# Reading an Interface Through Its Variants: A Three-Helix Minibinder on an Anti-Sigma Factor

Target, an anti-sigma factor from Actinomycetes: MIIPEQVPPGRTLSVDVDGVPPVEPGPGVRVRTLPGMPGIRTWVIDLAPGAEWPGLDVHETCGEAYFVVSGEVIEGDRVHGPGTYVAFGPETSHRPRTETGARVFGFNHDVTA

Starting binder, 78 residues: MNRATREELREARRERREFMRRLREFVRRNPDAREDRAEKRAYLEALLREAKRRGRAFDAWIVMDLMAQWRREVEEAQ

Structure prediction before any mutation:
């Protein structure tokens, strides 16, 4: 069972996001999985200037949401700047990219549960 | 959107479901990170290469997270 780190019962956890070692599933894409609640995969993604999510990101039975912390995220012909909240229902897909670079905070249902 | 695009989307979702099922089964069969480490690592690396080859960054991310978690568990169990 693939489970992101969870906050123990009765506990509070705070994390310096910049201190979380990222993984890089593609060029210019740095992903940090954060501790979270059961059934929710929570993350921060940094996209370098010019980066694009590698391949199509598909949502099958569960959705996704993210908040643009900094920079701009391009979704097709739409551009989302800082302070923008974006939510995707099930059976959606996208391939986000950036020209400026961007940091996004987000979450989705944990499809590995 | 045309019919080919809808078909491509359905196939991509099916591929993700199948890939995640294989990962869940691997984890279920291998509860102790210290046992058969080389074989387990080789299998996970093969899955990572498959995900990257197919352009499935989400799948690659999940495998990379699992490999990082497994490495930490081995180091802490020393």
């Amino acid at each position: 069972m693939i489970i992101p780190e969870q906050v123990p019962p009765g506990r509070t956890l705070s994390v310096d996001v910049d201190g979380v070692p990222p993984v890089e599933p593609g060029p210019g894409v740095r992903v940090r999985t954060l501790p979270g609640m059961p059934g929710i995969r929570t993350w921060v993604i940094d996209l370098a200037p010019g980066a694009e999510w590698p391949g199509l990101d598909v949502h099958e039975t569960c959705g996704e949401a993210y908040f643009v912390v900094s920079g701009e995220v391009i979704e097709g012909d739409r551009v989302h700047g800082p302070g923008t909240y974006v939510a995707f229902g099930p059976e959606t897909s996208h391939r986000p990219r950036t020209e400026t670079g961007a940091r996004v905070f987000g979450f989705n249902h944990d499809v590995t549960a | 959107m045309n019919r080919a695009t809808r078909e491509e989307l359905r196939e991509a979702r099916r591929e993700r479901r199948e890939f995640m099922r294989r990962l869940r089964e691997f984890v279920r069969r291998n509860p102790d990170a210290r046992e058969d480490r080389a074989e387990k690592r080789a299998y996970l690396e093969a899955l990572l290469r498959e995900a990257k080859r197919r352009g499935r960054a989400f799948d690659a991310w999940i495998v990379m997270d699992l490999m990082a978690q497994w490495r930490r568990e081995v180091e802490e169990a020393q």

Every structure and every binding effect described here is the output of a computer model, not a laboratory result.

## 1. Arg56 to Tyr with Met64 to Phe

In the binder, Arg56 sits in the loop before helix 3 and only grazes the target's Leu56. Met64, on helix 3, lies against the target's Val23, Glu24 and Pro25. What if both become aromatic?

The pair is predicted to be harmful, so the starting design remains the reference. The model no longer places the binder with confidence, leaving no new contacts to read. Phenylalanine's rigid ring may suit this spot less well than flexible methionine, though Tyr56 could share the blame.

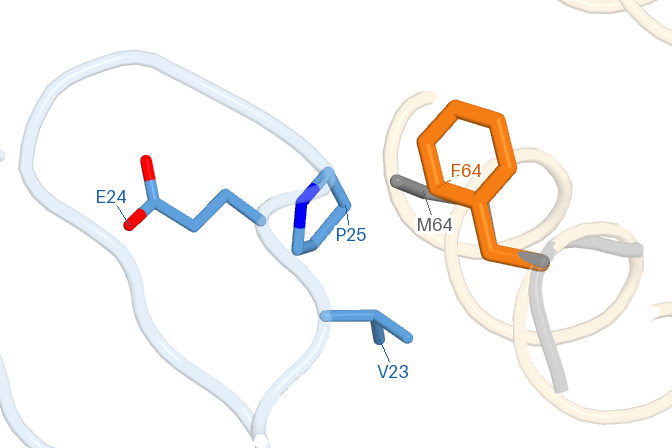
Met64 to Phe, laid onto the earlier design's pose, with the old side chain in gray, the new one in orange and the target's Val23, Glu24 and Pro25 in blue. In every panel, a dashed line is a polar contact in that particular model; the discussion ignores those that don't recur across predictions.

## 2. Leu23 to Trp with Ile62 to Tyr

Binder Leu23, on helix 1, rests on the target's Ile2, while binder Ile62, on helix 3, covers the target's Arg41. Would larger aromatic side chains hold these neighbors better?

This variant is predicted to be harmful, and the reference is unchanged. The modelled interface is too uncertain to show what either new residue touches. Both changes add bulk, so crowding is a plausible cause, but the two effects can't be separated.

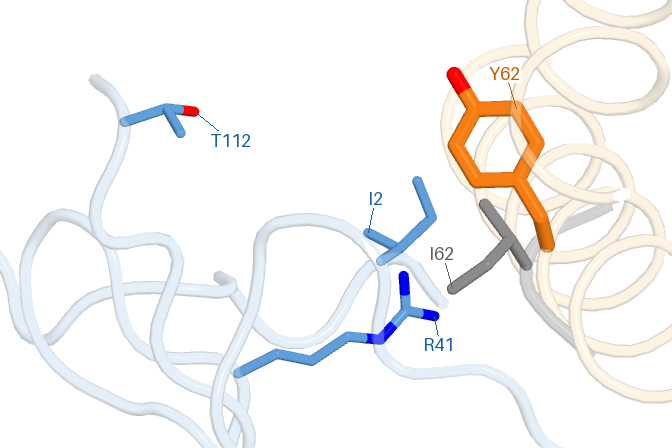
Ile62 to Tyr, with the target's Ile2, Arg41 and Thr112.

## 3. Met1 to Ser

Met1 lies in the loop at the binder's start and has no lasting contact with the target. Does swapping its greasy side chain for a small polar one matter?

The change is predicted to be harmless: the variant ranks about level with the reference, which stays as it was. Ser1 touches nothing steadily either. Elsewhere, binder Arg16 and Arg17 lose their polar contacts with the target's Val58 backbone and Glu60, and Ile62 leaves Arg41. In exchange, Leu9 meets Glu91, Arg13 meets Thr61 and Arg56 forms a salt bridge with Glu60. These shifts seem to balance out.

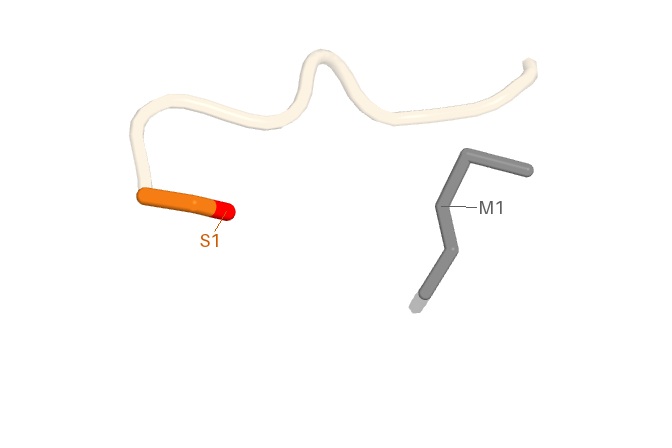
Met1 to Ser, with the old binder laid onto the new pose and no target residue close enough to be drawn.

## 4. Phe58 to Asp with Leu66 to Ala

Both residues are on the binder's helix 3. Phe58 presses on the target's Val111, and Leu66 on its Ile2. Can this side of the helix give up greasy surface?

The prediction is harmful, and the reference holds. No trustworthy arrangement emerges for Asp58 or Ala66. One change puts a charge beside a hydrophobic valine and the other shortens a hydrophobic side chain, so lost greasy contact is a likely reason for the pair's result.

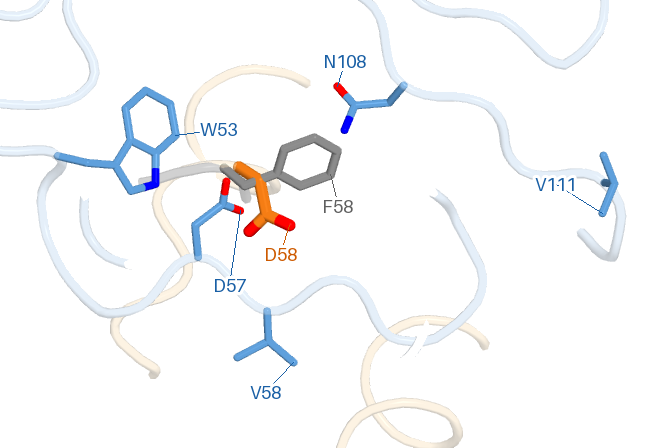
Phe58 to Asp, with the target's Trp53, Asp57, Val58, Asn108 and Val111.

## 5. Leu9 to Asn with Ile62 to Gly

Binder Leu9, on helix 1, leans on the target's Val58. Ile62, on helix 3, again covers Arg41. What follows when one becomes polar and the other loses its side chain?

Together the changes are predicted to be harmful, leaving the reference in place. The new contacts can't be read reliably. Glycine has no side chain with which to cover Arg41, which may contribute; how much Asn9 matters is open.

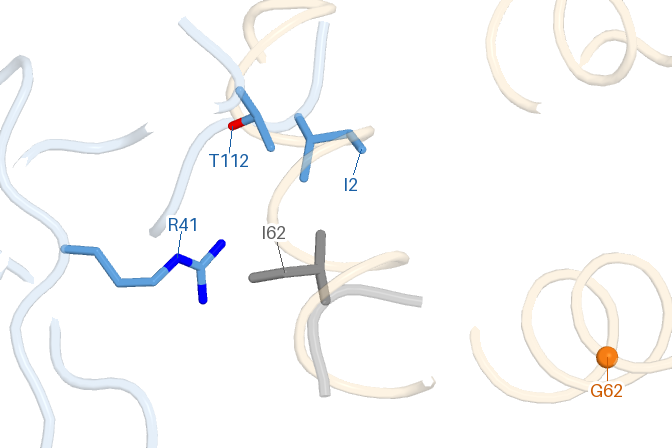
Ile62 to Gly, laid onto the earlier design's pose, with the target's Ile2, Arg41 and Thr112.

## 6. Ala57 to Pro with Asp65 to Glu

On the binder's helix 3, Ala57 touches the target's Trp53 and Pro54. Asp65 hydrogen-bonds to Thr33 and forms a salt bridge with Arg41. Is there room for a stiffer residue at one position and a longer acid at the other?

The model says no: the variant is predicted to be harmful, and the reference stands. Neither replacement has a dependable pose. Proline often disturbs helices, and glutamate, though still negative, is longer than aspartate. Either could be responsible.

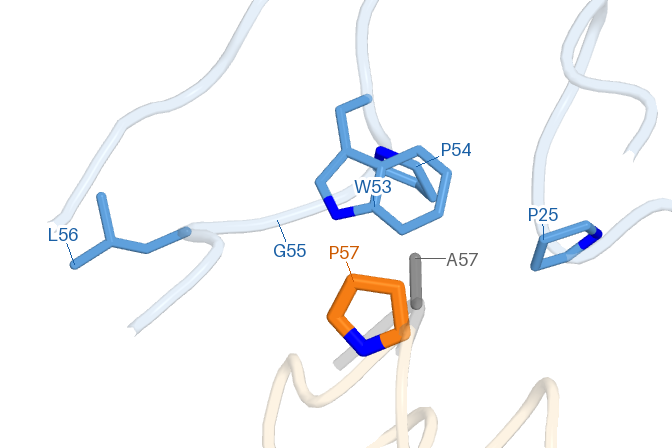
Ala57 to Pro, with the target's Pro25, Trp53, Pro54, Gly55 and Leu56.

## 7. Arg17 to His with Gly55 to Thr

Binder Arg17, on helix 1, forms a salt bridge with the target's Glu60. Binder Gly55, in the loop before helix 3, lightly brushes the target's Pro54, Gly55 and Leu56. Can histidine stand in for arginine while threonine fills out the loop?

This combination is predicted to be harmful, so nothing is carried forward. The binder's placement becomes unclear. Histidine is shorter and less reliably charged than arginine, so a weaker pairing with Glu60 is a reasonable suspicion, but Thr55 isn't cleared.

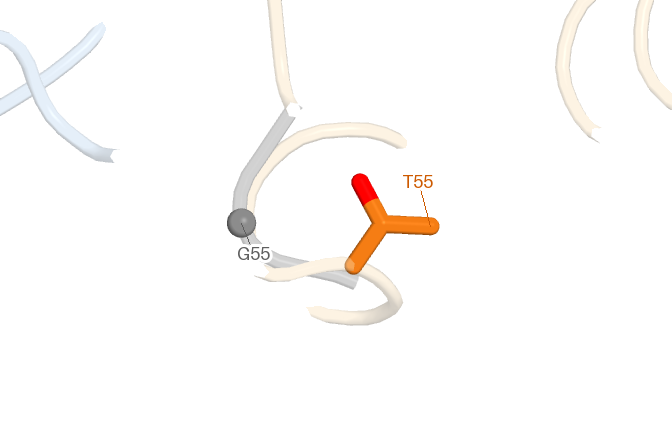
Gly55 to Thr, with no target residue close enough to be drawn.

## 8. Asp65 to His

Here Asp65 changes alone. In the reference it bonds to the target's Thr33 and pairs with the positive charge of Arg41. How much rests on that one acid?

A great deal, it seems: the change is predicted to be strongly harmful, and the reference keeps its aspartate. No settled interface remains to inspect. Histidine lacks the negative charge that pairs with Arg41, which probably explains much of the loss.

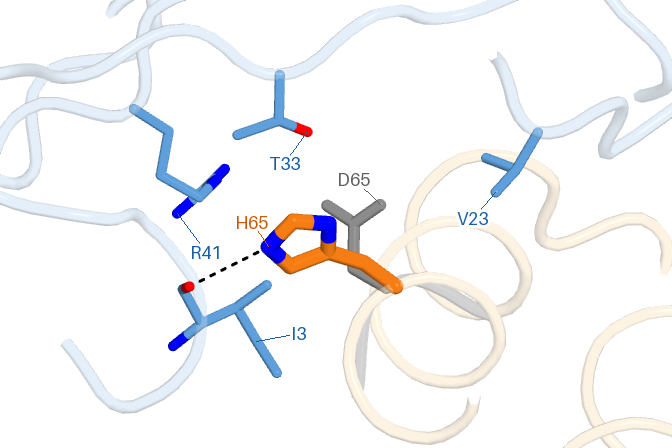
Asp65 to His, with the target's Ile3, Val23, Thr33 and Arg41.

## 9. Lys52 to Arg with Gly55 to Gln

Binder Lys52, near the end of helix 2, skims the target's Glu24 and Pro25. Gly55, in the following loop, skims Pro54, Gly55 and Leu56. Do longer or more polar side chains find anything to hold?

The pair is predicted to be helpful, and both changes enter the reference. Arg52's side chain now hydrogen-bonds to the backbone of the target's Glu24. Gln55 still touches only lightly, though it now reaches Arg95 too. The new hydrogen bond may help, but Gln55's share is unknown.

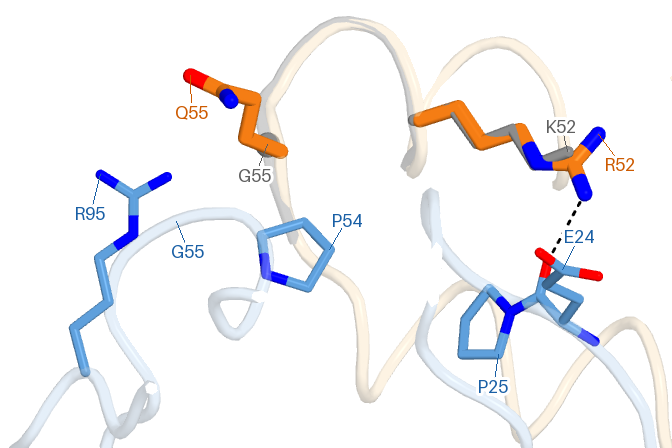
Gly55 to Gln and Lys52 to Arg, with the target's Glu24, Pro25, Pro54, Gly55 and Arg95.

## 10. Gln55 to Gly with Ala57 to Ser

This variant returns binder position 55 to glycine, giving up the light touches to the target's Pro54, Gly55, Leu56 and Arg95. It also makes Ala57, which lies on Trp53 and Pro54, slightly larger and polar. Are such small edits tolerated?

They are predicted to be strongly harmful together, and the reference keeps Gln55 and Ala57. The model gives no firm placement. The earlier contacts don't explain so large a drop, nor show which change causes it.

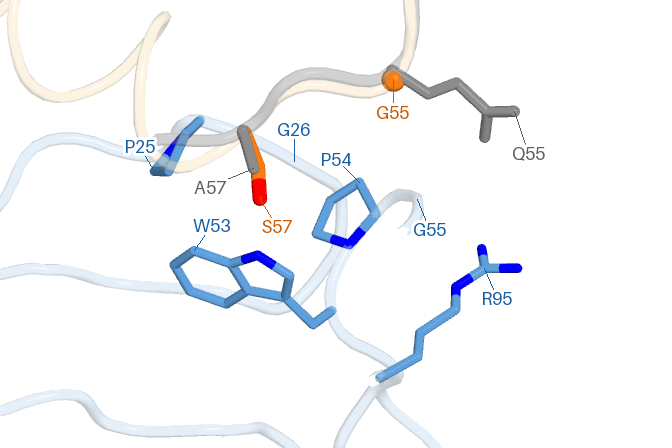
Ala57 to Ser and Gln55 to Gly, laid onto the earlier design's pose, with the target's Pro25, Gly26, Trp53, Pro54, Gly55 and Arg95.

## 11. Met64 to Gly

Met64, on the binder's helix 3, still covers the target's Val23, Glu24 and Pro25. What if its side chain is simply removed?

The change is predicted to be helpful, and Gly64 joins the reference. Yet the visible contacts shrink: Gly64 just reaches Val23, and neighboring Trp61 lets go of Pro25. The contact list therefore doesn't account for the gain. Relief from bulk is possible, but unproven.

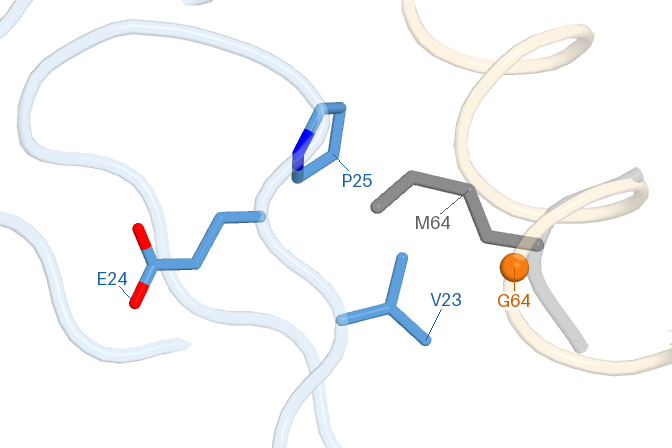
Met64 to Gly, with the target's Val23, Glu24 and Pro25.

## 12. Gln55 to Tyr with Asp65 to Tyr

Gln55 has slight contact with the target's Pro54, Gly55 and Arg95. Asp65 holds Thr33 and Arg41. Could a tyrosine serve at both binder positions?

The double change is predicted to be strongly harmful, and the reference is untouched. No reliable contacts can be listed. Tyrosine is normally uncharged, so it can't replace aspartate's salt bridge with Arg41; that is a likely contributor, with Tyr55's part unresolved.

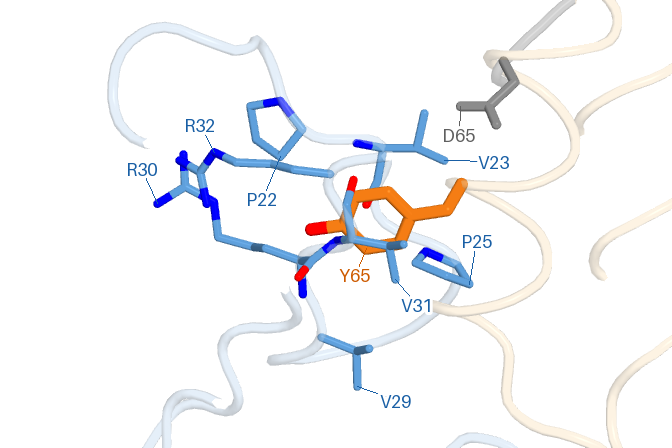
Asp65 to Tyr, laid onto the earlier design's pose, with the target's Pro22, Val23, Pro25, Val29, Arg30, Val31 and Arg32.

## 13. Ala57 to Gly with Phe58 to Trp

In the current reference, Ala57 touches the target's Trp53 and Pro54, while neighboring Phe58 has no steady partner. What does trimming one and enlarging the other do?

This variant is predicted to be helpful, and both changes are kept. Gly57 forms a backbone-to-backbone hydrogen bond with Pro54, and Trp58 covers Arg41. Binder Arg13 also gains a hydrogen bond to the backbone of His59 and contact with Glu91. Trp58's large aromatic surface plausibly helps over Arg41, but the credit belongs to the pair.

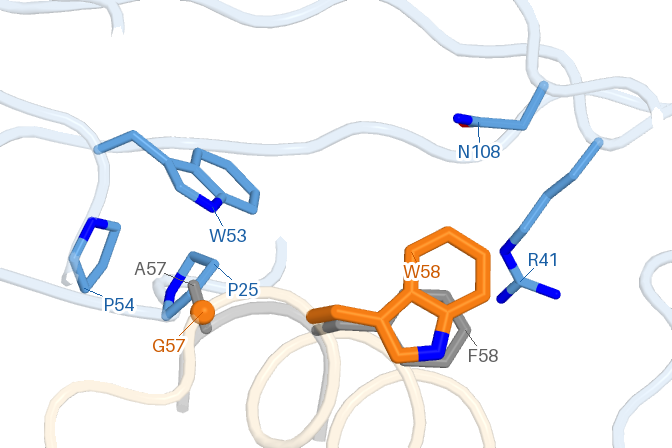
Ala57 to Gly and Phe58 to Trp, with the target's Pro25, Arg41, Trp53, Pro54 and Asn108.

## 14. Arg13 to Pro with Arg16 to Val

On the binder's helix 1, Arg13 contacts the target's Val58, Glu60 and Glu91 and hydrogen-bonds to His59's backbone. Arg16 hydrogen-bonds to the backbone of Val58. Can the helix spare both arginines?

Losing them is predicted to be strongly harmful, so they stay in the reference. The modelled complex loses its definition. Neither proline nor valine offers a positive charge or a polar side chain, which probably costs contacts here, and proline may also disturb the helix.

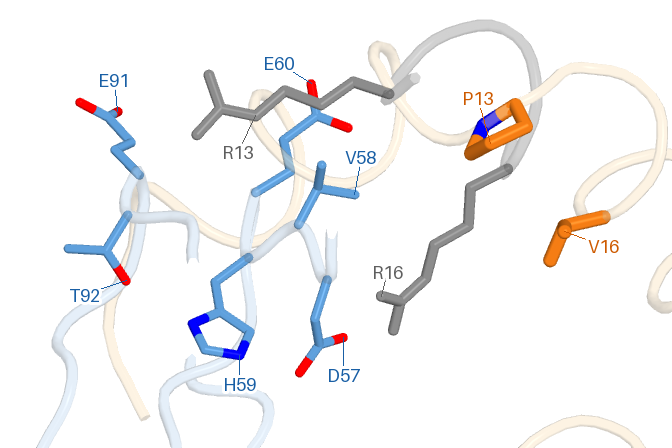
Arg13 to Pro and Arg16 to Val, laid onto the earlier design's pose, with the target's Asp57, Val58, His59, Glu60, Glu91 and Thr92.

## 15. Leu9 to Arg with Ala68 to Leu

Binder Leu9, on helix 1, rests on the target's Val58. Ala68, far along helix 3, has no steady contact. What if the first becomes charged and the second greasier?

The exchange is predicted to be helpful, and Arg9 and Leu68 enter the reference. Arg9 moves to Ser93, while Ala12 takes up contact with Val58. Leu68 reaches Pro21 and Val23, though Arg13 lets go of Glu91. Leu68's new hydrophobic contact is a sensible partial explanation, not an isolated one.

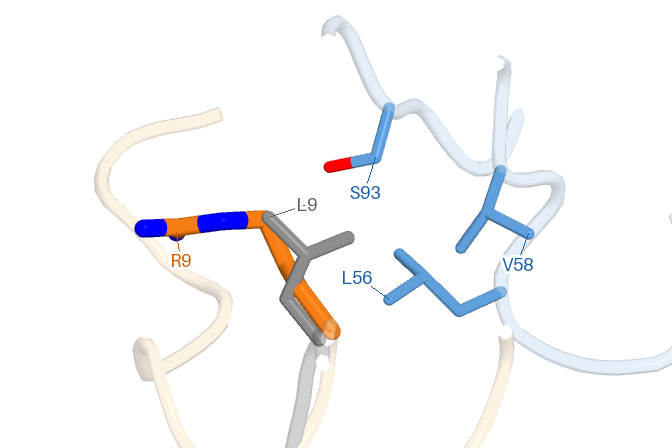
Leu9 to Arg, with the target's Leu56, Val58 and Ser93.

## 16. Arg17 to His with Gln55 to Thr

Arg17 still forms its salt bridge with the target's Glu60, and Gln55 still brushes Pro54, Gly55 and Arg95. Does the improved binder background make histidine and threonine acceptable?

It does not: the variant is predicted to be strongly harmful, and the reference is retained. The contacts can't be resolved. Weaker charge pairing with Glu60 remains a fair inference, but position 55 changes at the same time, as it did before.

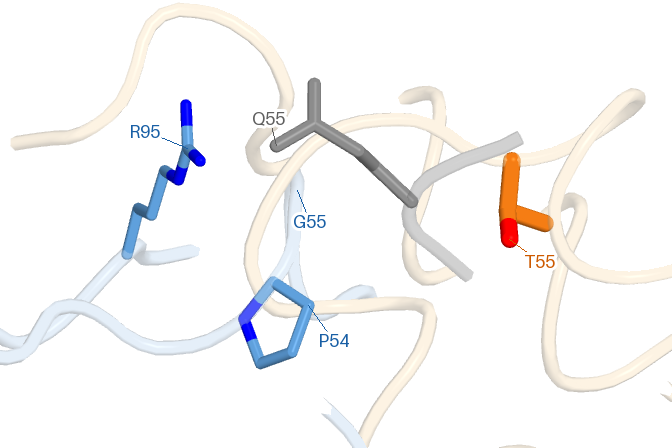
Gln55 to Thr, laid onto the earlier design's pose, with the target's Pro54, Gly55 and Arg95.

## 17. Arg52 to Tyr with Arg56 to Ala

Binder Arg52 hydrogen-bonds to the backbone of the target's Glu24, and Arg56 has faint contact with Pro54 and Leu56. Are these two positive charges needed around the binder's loop?

Removing both is predicted to be strongly harmful, and the reference keeps them. The model can't settle on an interface. Tyrosine lacks arginine's charge and may not recover its hold near Glu24, but Ala56 could also contribute.

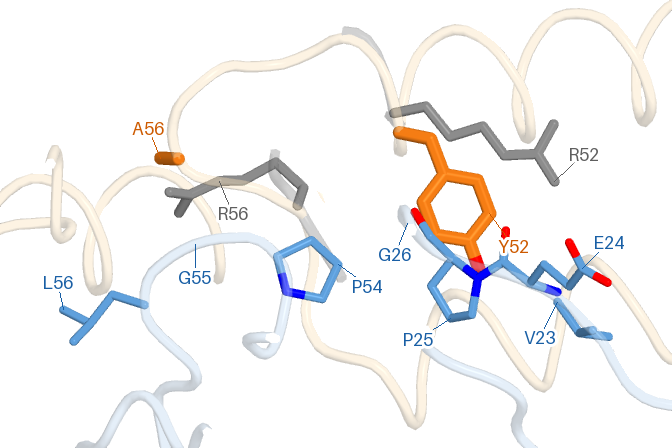
Arg52 to Tyr and Arg56 to Ala, laid onto the earlier design's pose, with the target's Val23, Glu24, Pro25, Gly26, Pro54, Gly55 and Leu56.

## 18. Ala12 to Val with Gly57 to Phe

Ala12, on the binder's helix 1, touches the target's Val58. Gly57, on helix 3, shares a backbone hydrogen bond with Pro54. Would more hydrophobic surface at both places pay off?

The variant is predicted to be harmful, so the reference stays put. This time the contacts are readable. Val12 keeps Val58, and Phe57 covers Pro25, Val31, Trp53 and Pro54. Glu8 gains Leu56, and Arg9 hydrogen-bonds to Glu91's backbone. However, Gly57's backbone bond is no longer seen, and Arg16 loses a salt bridge with Asp57. Those losses may outweigh the added surface.

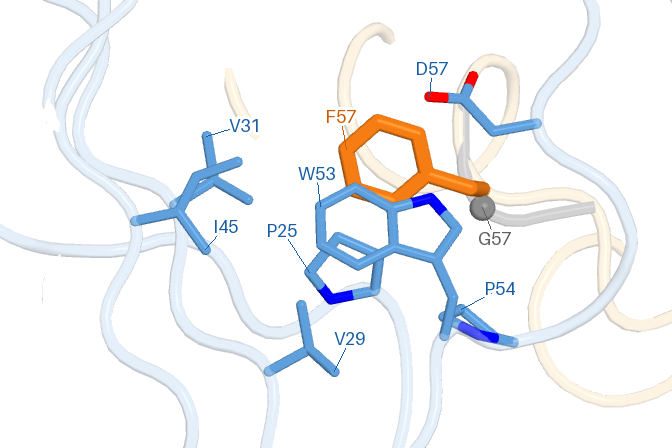
Gly57 to Phe, with the target's Pro25, Val29, Val31, Ile45, Trp53, Pro54 and Asp57.

## 19. Arg13 to Trp with Gln55 to Tyr

Arg13 lies against the target's Val58 and Glu60, and Gln55 grazes Pro54, Gly55 and Arg95. Can aromatic rings take over from these polar side chains?

The pair is predicted to be strongly harmful, and the reference is unchanged. No clear pose survives. Tryptophan has no positive charge to offer near Glu60, a probable disadvantage, while Tyr55's effect can't be separated.

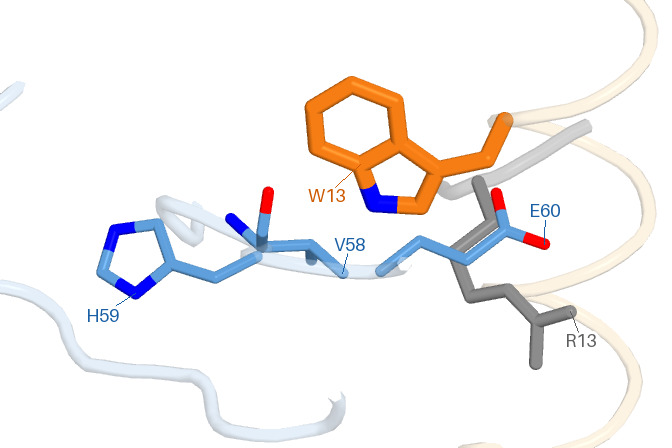
Arg13 to Trp, with the target's Val58, His59 and Glu60.

## The design that stands

The overall best is the variant from section 15. It carries Leu9 to Arg, Lys52 to Arg, Gly55 to Gln, Ala57 to Gly, Phe58 to Trp, Met64 to Gly and Ala68 to Leu, and is predicted to be far better than the start.

Final binder: MNRATREERREARRERREFMRRLREFVRRNPDAREDRAEKRAYLEALLREARRRQRGWDAWIVGDLMLQWRREVEEAQ

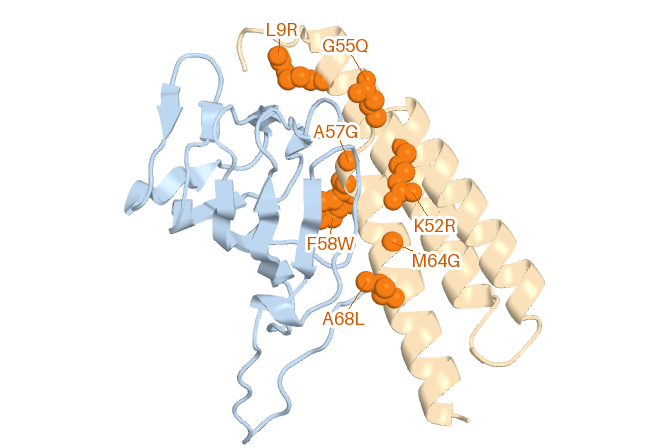
The whole final complex, with the target in pale blue, the binder in pale orange and the side chains that differ from the start as orange spheres.

## What this target wants from a binder

The predictions favor an acid on helix 3 facing the target's Arg41 and Thr33. Asp65 has the clearest support, because histidine alone is strongly harmful there. Glutamate and tyrosine also fare badly, though each came with another change.

Beside it, Trp61 covers Val31, Arg41 and Trp43, and was never varied. Tryptophan at 58 and a hydrophobic residue at 62 add cover around Arg41. Leu23, Val27 and Leu66 supply greasy contact to Ile2, and Leu68 does the same for Pro21 and Val23.

Helix 1 needs positive, polar side chains toward the acidic stretch from Asp57 to Glu60: Arg13, Arg16 and Arg17. Their replacements all did poorly, but always in pairs. Arg52 suits the backbone of Glu24.

Small residues look best at two helix 3 positions. Gly64 is helpful by itself, and Gly57 is part of a helpful pair, whereas proline, serine and phenylalanine at 57 all appear in harmful ones. Gln55 sits in the best design, but its own value is untested.

What to avoid, then, is losing the acid at 65, stripping arginines from helix 1, or adding bulk at 57 and 64 merely to gain contacts. Gly64 improves the prediction with fewer contacts, and Phe57 accompanies a decline despite more. Counting touches is no substitute for testing each change alone.